The target is a HIT domain-containing protein from Lactobacillus rodentium.

Target sequence: MLIIPKEHYQTWFDIPEETQVQLIQLMNKAKQFLDQQYSPRGYQVFSHVGKIAGQKISHTHFHLVPVY

Starting binder sequence: GASSAFADPLLRARDPNGDPTVLAVMTPEVFPGKSERVRRLAQRVSDVAEEALEEGADADEVAEKVEEPARELKEALEEEQ

In silico complex, binder last:
Amino acid sequence: MLIIPKEHYQTWFDIPEETQVQLIQLMNKAKQFLDQQYSPRGYQVFSHVGKIAGQKISHTHFHLVPVY
Amino acid sequence: GASSAFADPLLRARDPNGDPTVLAVMTPEVFPGKSERVRRLAQRVSDVAEEALEEGADADEVAEKVEEPARELKEALEEEQ
């Protein structure tokens, strides 16, 4: 699952803290939905910061990846 | 129960403040035990979203671009329920 801010920010660290909190709140709601619908065994949560770390897209986003 | 923000899990979710859409895009790994068709449609939605972001789209423009493939995925999910 990709969780994407409306505004363009290059990395997580460029996002204003108030917007970071809104993204975390959305991620928590998404996790609750996935728990109810699919009951995953766990999750990976990450964002790629910089090309060396795997960032391919300049509009930053989170990955919320359920693991079964 | 579940929040209406995820009634259409392929397009978007609203934040609690009613601010502009924060988009949640379902990728194939979200859907356990689903058919190859569901996984291919989810991959198409993901590919369209990523391509739009590479071209400089904002989240509203991404939501517009994925609307049709997301509708197809939603229909396939309903058929496999």

All the structures and outcomes we discuss come from computational predictions of the interface, and none is measured.

## Step 1: F6L, S46F, L53D

We begin with binder loop residue F6, which rests on the target's L26, K29, A30 and F33. On the binder's first helix, S46 grazes target L2, and L53 sits against target I4 and H59.

The mutant is predicted to bind worse, so the starting design remains our running best. No reliable bound arrangement emerges. A charge placed against nonpolar I4 is a plausible cause, though we cannot separate the mutations.

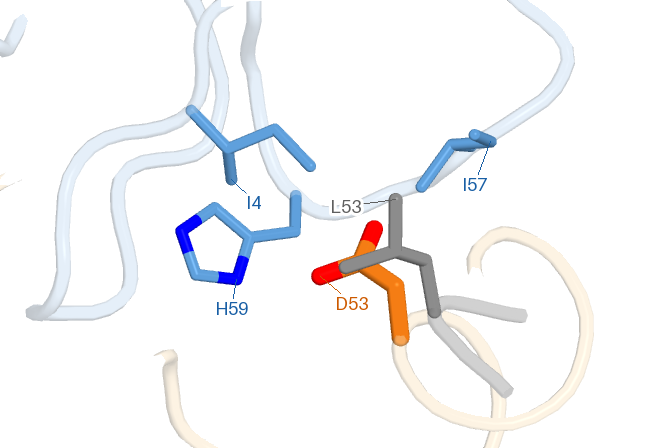
L53D near target I4, I57 and H59, with the old side chain in gray, the new one in orange and target residues in blue. Each close-up shows one of several predicted models, with close polar atoms joined by dashes; some don't hold up in repeat predictions, and the text doesn't count them.

## Step 2: P9A, P20V, V30I

All three lie in binder loops. P9 has no lasting contact, P20 brushes target K6, and V30 touches target M1 and P66 while its backbone hydrogen-bonds to Y68.

Predicted binding is about the same, and we keep none of them. I30 additionally reaches target L34 and binder D60 settles against K6, but binder L23 and M26 lose packing with target I4 and M1, respectively. Gains and losses may cancel.

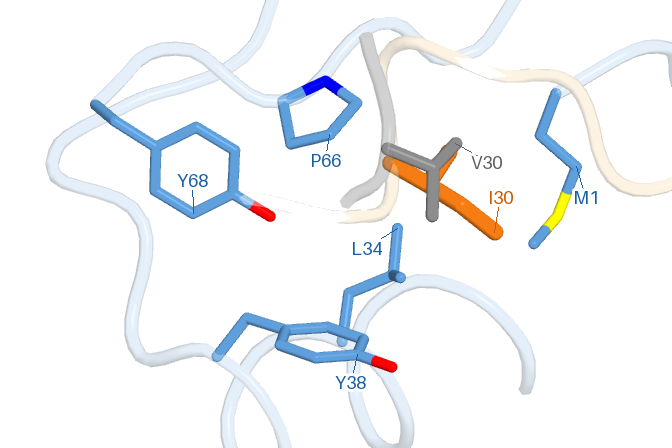
V30I with target M1, L34, Y38, P66 and Y68.

## Step 3: F6H, V25I, E50Y, E54A

Binder F6 lies on the target helix around L26 and F33. V25, in the binder's second strand, pairs backbone to backbone with target L2. E50 and E54, on the first helix, both touch target I57.

The modelled interface improves, and this becomes the running best. Y50 spans target L2, I57 and H61 and hydrogen-bonds to H61, while I25 keeps its pairing and adds contact with I4. H6 only skims target F33 and Q37, and A54 only skims I57. The extra nonpolar contact at 25 and 50 probably helps, but neither mutation is tested alone.

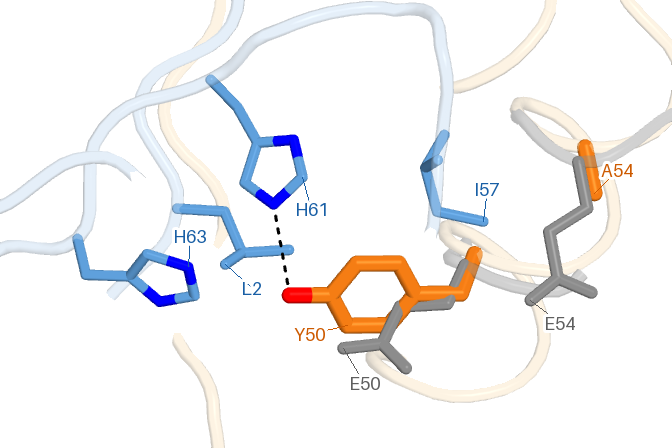
E50Y and E54A with target L2, I57, H61 and H63.

## Step 4: Q81K

Q81 ends the binder chain and has no stable contact with the target.

Expected affinity is essentially unchanged, so Q81 stays. The lysine finds no regular partner either, which likely explains why its charge matters little.

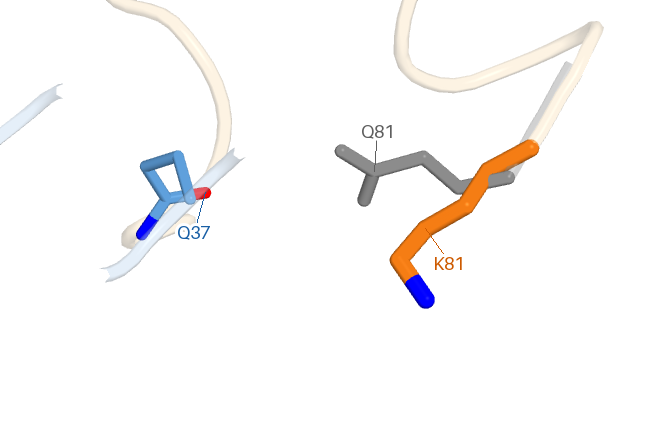
Q81K with target Q37.

## Step 5: S46E

In the running best, S46 on the binder's first helix makes no consistent target contact.

This mutation is expected to enhance affinity, and we carry it forward. E46 only grazes target L2, while binder L53 now also leans on target I57. Glutamate favors helices more than serine does and may steady this one, but the contacts offer no clear explanation.

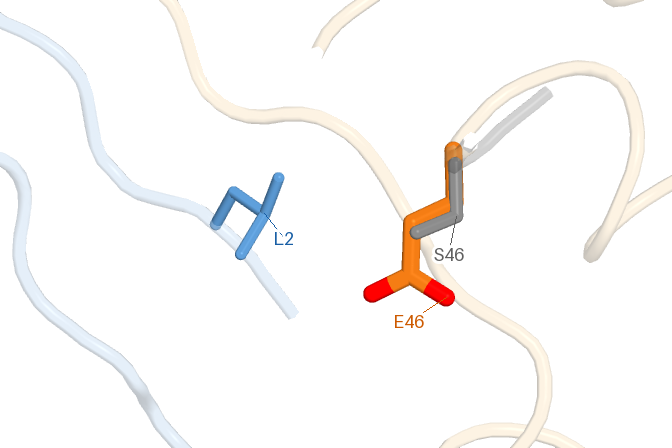
S46E beside target L2.

## Step 6: G33R

Binder G33 occupies a loop, without any persistent target contact.

The result is neither a better nor a poorer predicted binder, and we leave it aside. Arginine is much larger, yet it too stays off the target, so there seems to be room here but little to gain.

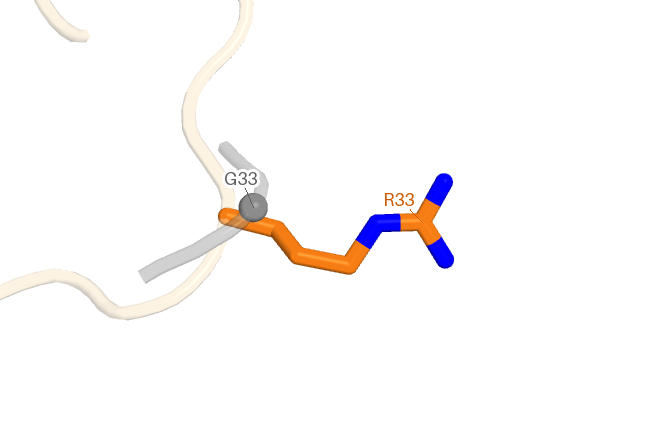
G33R, with no target residue close enough to be drawn.

## Step 7: H6Y, T21N, D47E

Binder H6 lightly touches target F33 and Q37. T21, in the second strand, pairs with the backbone of target K6 and both touches and hydrogen-bonds to Q22. D47, on the first helix, has no regular partner.

We expect a weaker binder and drop the set. Y6 rests on Q37, N21 preserves threonine's contacts, and E47 remains unengaged, so the contacts don't explain the decline. Asparagine's lower preference for strands is one possibility.

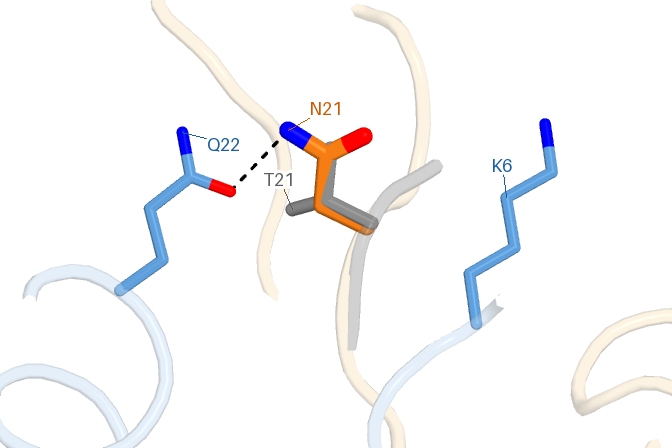
T21N with target K6 and Q22.

## Step 8: A7W, R14Q, E46W, D60Y

Binder A7, R14 and E46 make glancing contact with target F33, Q22 and L2, respectively. D60, on the second helix, forms a salt bridge with target K6.

The modelled interface deteriorates sharply, and the running best stands. W7 reaches target Y38, W46 lies on L2, and Y60 touches K6 but cannot form the salt bridge. Binder Y50 loses its contact with L2 and its hydrogen bond to H61, and binder V30 leaves Y38. Despite some gains elsewhere, the new rings seem to displace more useful interactions.

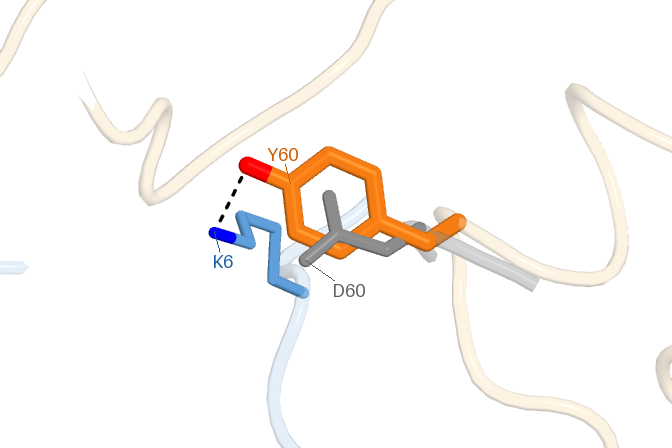
D60Y beside target K6.

## Step 9: E67K

Here we reverse a charge on the binder's second helix, where E67 does not engage the target.

Predicted affinity hardly moves, and E67 stays. K67 makes no lasting contact either, presumably because it is too far from the interface.

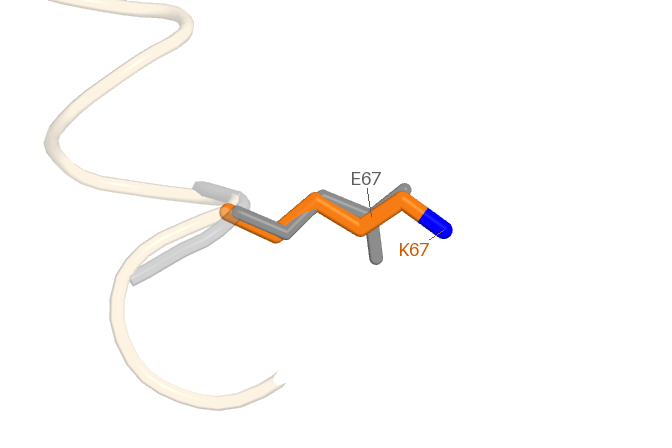
E67K, with no target residue near enough to be drawn.

## Step 10: P20W, V22F, V30W, A59Y

Binder P20 brushes target K6, and strand residue V22 nestles against target Q22, L23 and L26. V30 touches target M1 and Y38, with a backbone hydrogen bond to Y68. A59, on the second helix, rests on K6 and bonds to its backbone.

This is a far poorer predicted binder, and we discard it. The rings do find partners: W20 meets target Q22, F22 adds I3 and P5, and W30 reaches F33, L34 and P66. But the backbone hydrogen bonds at binder positions 30 and 59 vanish. Bulk probably pushes the chains out of their close fit.

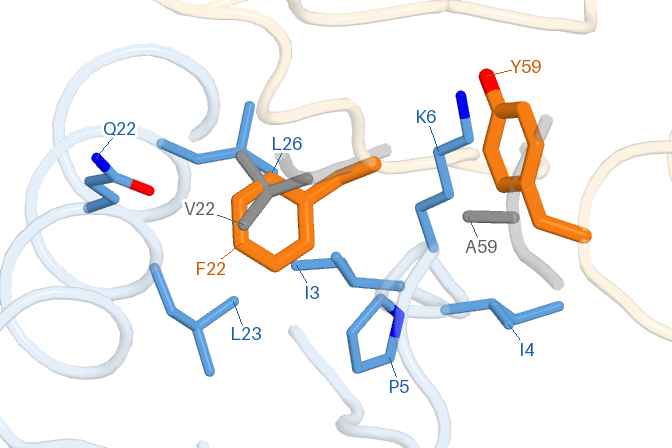
V22F and A59Y with target I3, I4, P5, K6, Q22, L23 and L26.

## Step 11: L23D, A24M, T27Y, E29V

In the binder's second strand, L23 pairs with the backbone of target I4, and A24 touches target L26. In the following loop, T27 and E29 each hydrogen-bond to the backbone of target M1. T27 also contacts M1 and L2, and E29 contacts V65.

These mutations are expected to reduce affinity greatly, so none is kept. The prediction yields no trustworthy complex. Aspartate suits strands poorly, and the replacements at 27 and 29 may remove the bonds holding the start of the target chain.

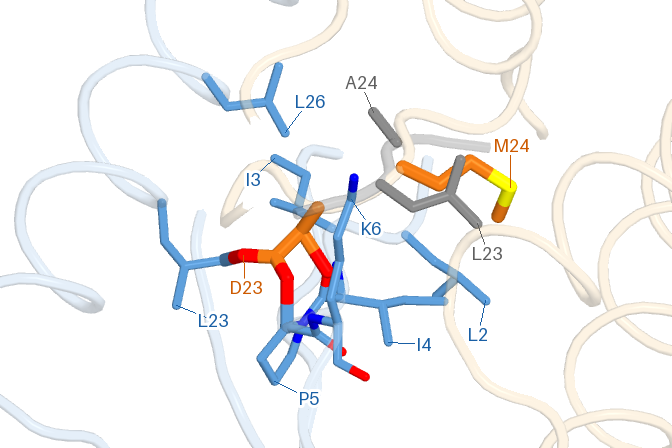
L23D and A24M with target L2, I3, I4, P5, K6, L23 and L26.

## Step 12: H6F, I25V, Y50E, A57D

Three starting residues return, along with a change to binder loop residue A57, which grazes target H59. Binder H6 skims target F33 and Q37, I25 pairs with L2 and touches I4, and Y50 covers L2, I57 and H61.

The design is predicted to bind worse and is set aside. E50 retains only target I57, V25 loses I4, and F6 finds no stable partner. D57 still just grazes H59. Losing the packing and the H61 hydrogen bond is a likely cause, though the added aspartate could contribute.

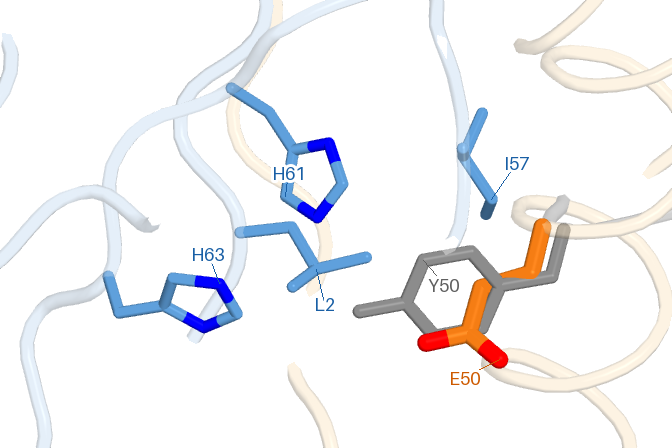
Y50E with target L2, I57, H61 and H63.

## Step 13: L11Y, T27W, A59D

Binder L11, in the first strand, sits on target A30. T27 hydrogen-bonds to target M1 and touches M1 and L2, while A59 lies against the backbone and side chain of target K6.

A much weaker binder is expected, so the running best holds. With no dependable bound structure, we can only infer why. Tryptophan cannot supply threonine's hydroxyl, and all three larger side chains may crowd close-fitting sites.

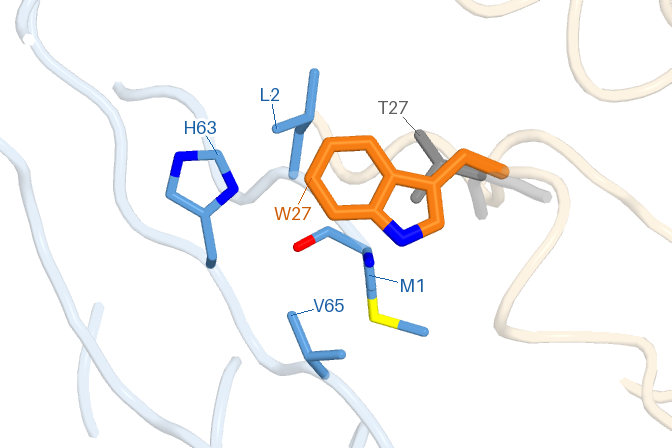
T27W with target M1, L2, H63 and V65.

## Step 14: H6F, I25V, Y50E

Now we make the same three reversions with binder A57 untouched. Again, H6 is near target F33 and Q37, I25 contacts L2 and I4, and Y50 engages L2, I57 and H61.

The modelled interface deteriorates, and we retain the running best. F6 now rests on target K29 and F33, but V25 loses I4, E50 loses L2 and H61, and binder L53 leaves I57. So A57D is not needed for the decline. H6, I25 and Y50 are favored as a group, with their individual shares unresolved.

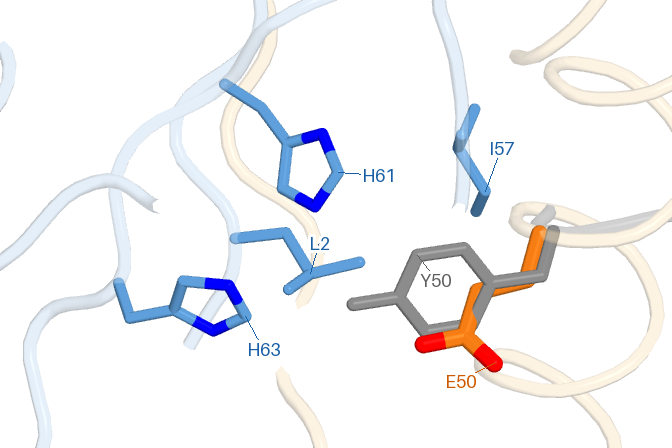
Y50E among target L2, I57, H61 and H63.

## Step 15: A13R, P20L, G33R

In the running best, binder A13 in the first strand and G33 in a loop have no steady partners, and P20 just brushes target K6.

The mutant is predicted to bind far better, and all three mutations enter the running best. R13 stretches across target Q22, Q25 and L26 and hydrogen-bonds to Q25. L20 still only brushes K6, and R33 stays unengaged. Binder T21 loses its hydrogen bond to Q22, and P32 leaves target Y38.

Arginine's long stem and polar tip suit a helix face that mixes leucine with glutamines. Since G33R alone changes little, R13 is the likeliest contributor, although it is not isolated from P20L.

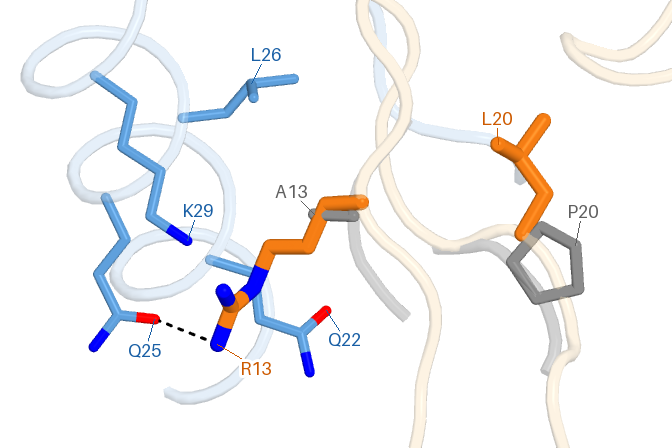
A13R and P20L with target Q22, Q25, L26 and K29.

## Step 16: L23I, V30R, D58S

Binder L23 pairs with the backbone of target I4. V30 sits against target Y38 and P66 and bonds through its backbone to Y68. Loop residue D58 makes a salt bridge with target K6.

Expected affinity falls steeply, and we reject the set. No convincing complex is predicted. Arginine may be too long and charged for the largely nonpolar site around position 30, and serine cannot maintain the salt bridge.

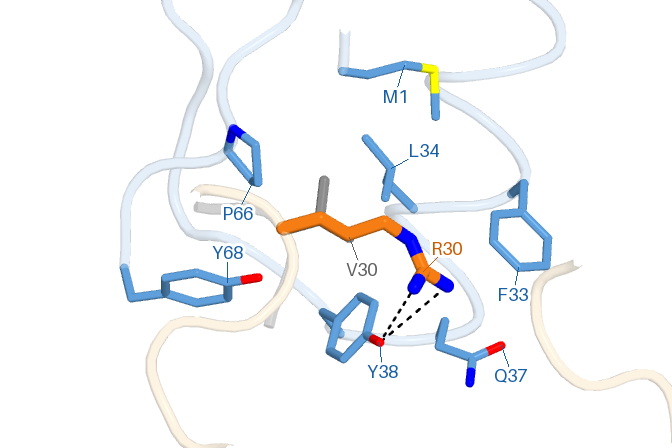
V30R with target M1, F33, L34, Q37, Y38, P66 and Y68.

## Step 17: L11E, I25R, F31L

Binder L11 touches target M1 and A30, I25 pairs with L2 and touches I4, and loop residue F31 lies on target Y38.

We get a much poorer predicted binder, and the running best is unchanged. The binding arrangement is too uncertain to read contacts from. Putting charges against nonpolar target residues is probably costly, and losing the aromatic ring beside Y38 may add to that.

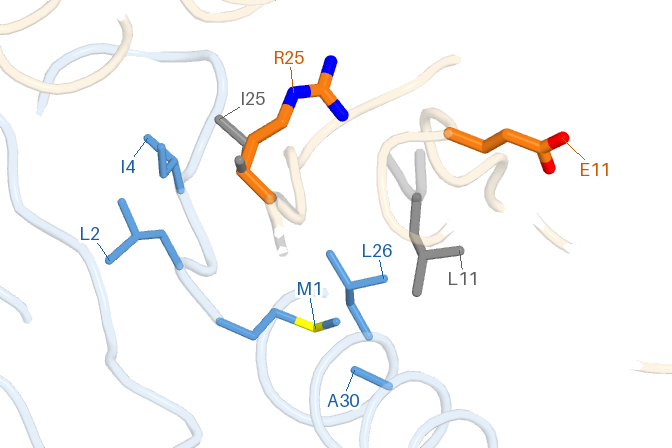
I25R and L11E with target M1, L2, I4, L26 and A30.

## What this target wants

The best design comes from step 15. It carries F6H, A13R, P20L, V25I, G33R, S46E, E50Y and E54A, and is predicted to bind far better than the start, with a confidently modelled interface.

Final binder sequence: GASSAHADPLLRRRDPNGDLTVLAIMTPEVFPRKSERVRRLAQRVEDVAYEALAEGADADEVAEKVEEPARELKEALEEEQ

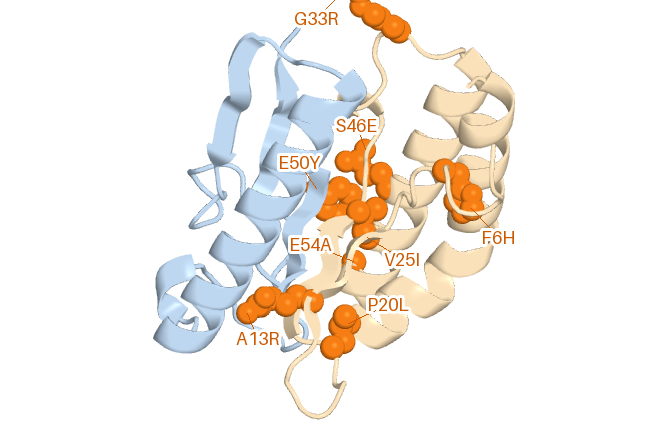
The whole final complex, with the target in pale blue, the binder in pale orange and side chains that differ from the start as orange spheres.

The predictions favor a binder strand paired with the start of the target chain, with binder T21, L23 and I25 bonding to the backbones of target K6, I4 and L2. Just beyond it, T27 and E29 provide hydrogen bonds to target M1.

Around that pairing, they favor nonpolar side chains that fit closely: binder L11 by target M1 and A30, V22 and A24 by L26, M26 by M1 and F33, V30 and F31 by Y38, and L53 by I4, I57 and H59. Longer side chains that can both pack and hydrogen-bond suit the mixed surfaces, with R13 at target Q25 and Y50 at target H61. Target K6 is met by acidic D58 and D60 and a small A59. Glutamate is preferred to serine at binder position 46, for reasons that remain unclear.

Most of these preferences are inferred from mutations made in groups. Taken together, the predictions argue against charges at the nonpolar sites, large rings where backbones approach closely, and removing the partners of target M1 and K6, while the changes tried at binder positions 33, 67 and 81 make little difference on their own.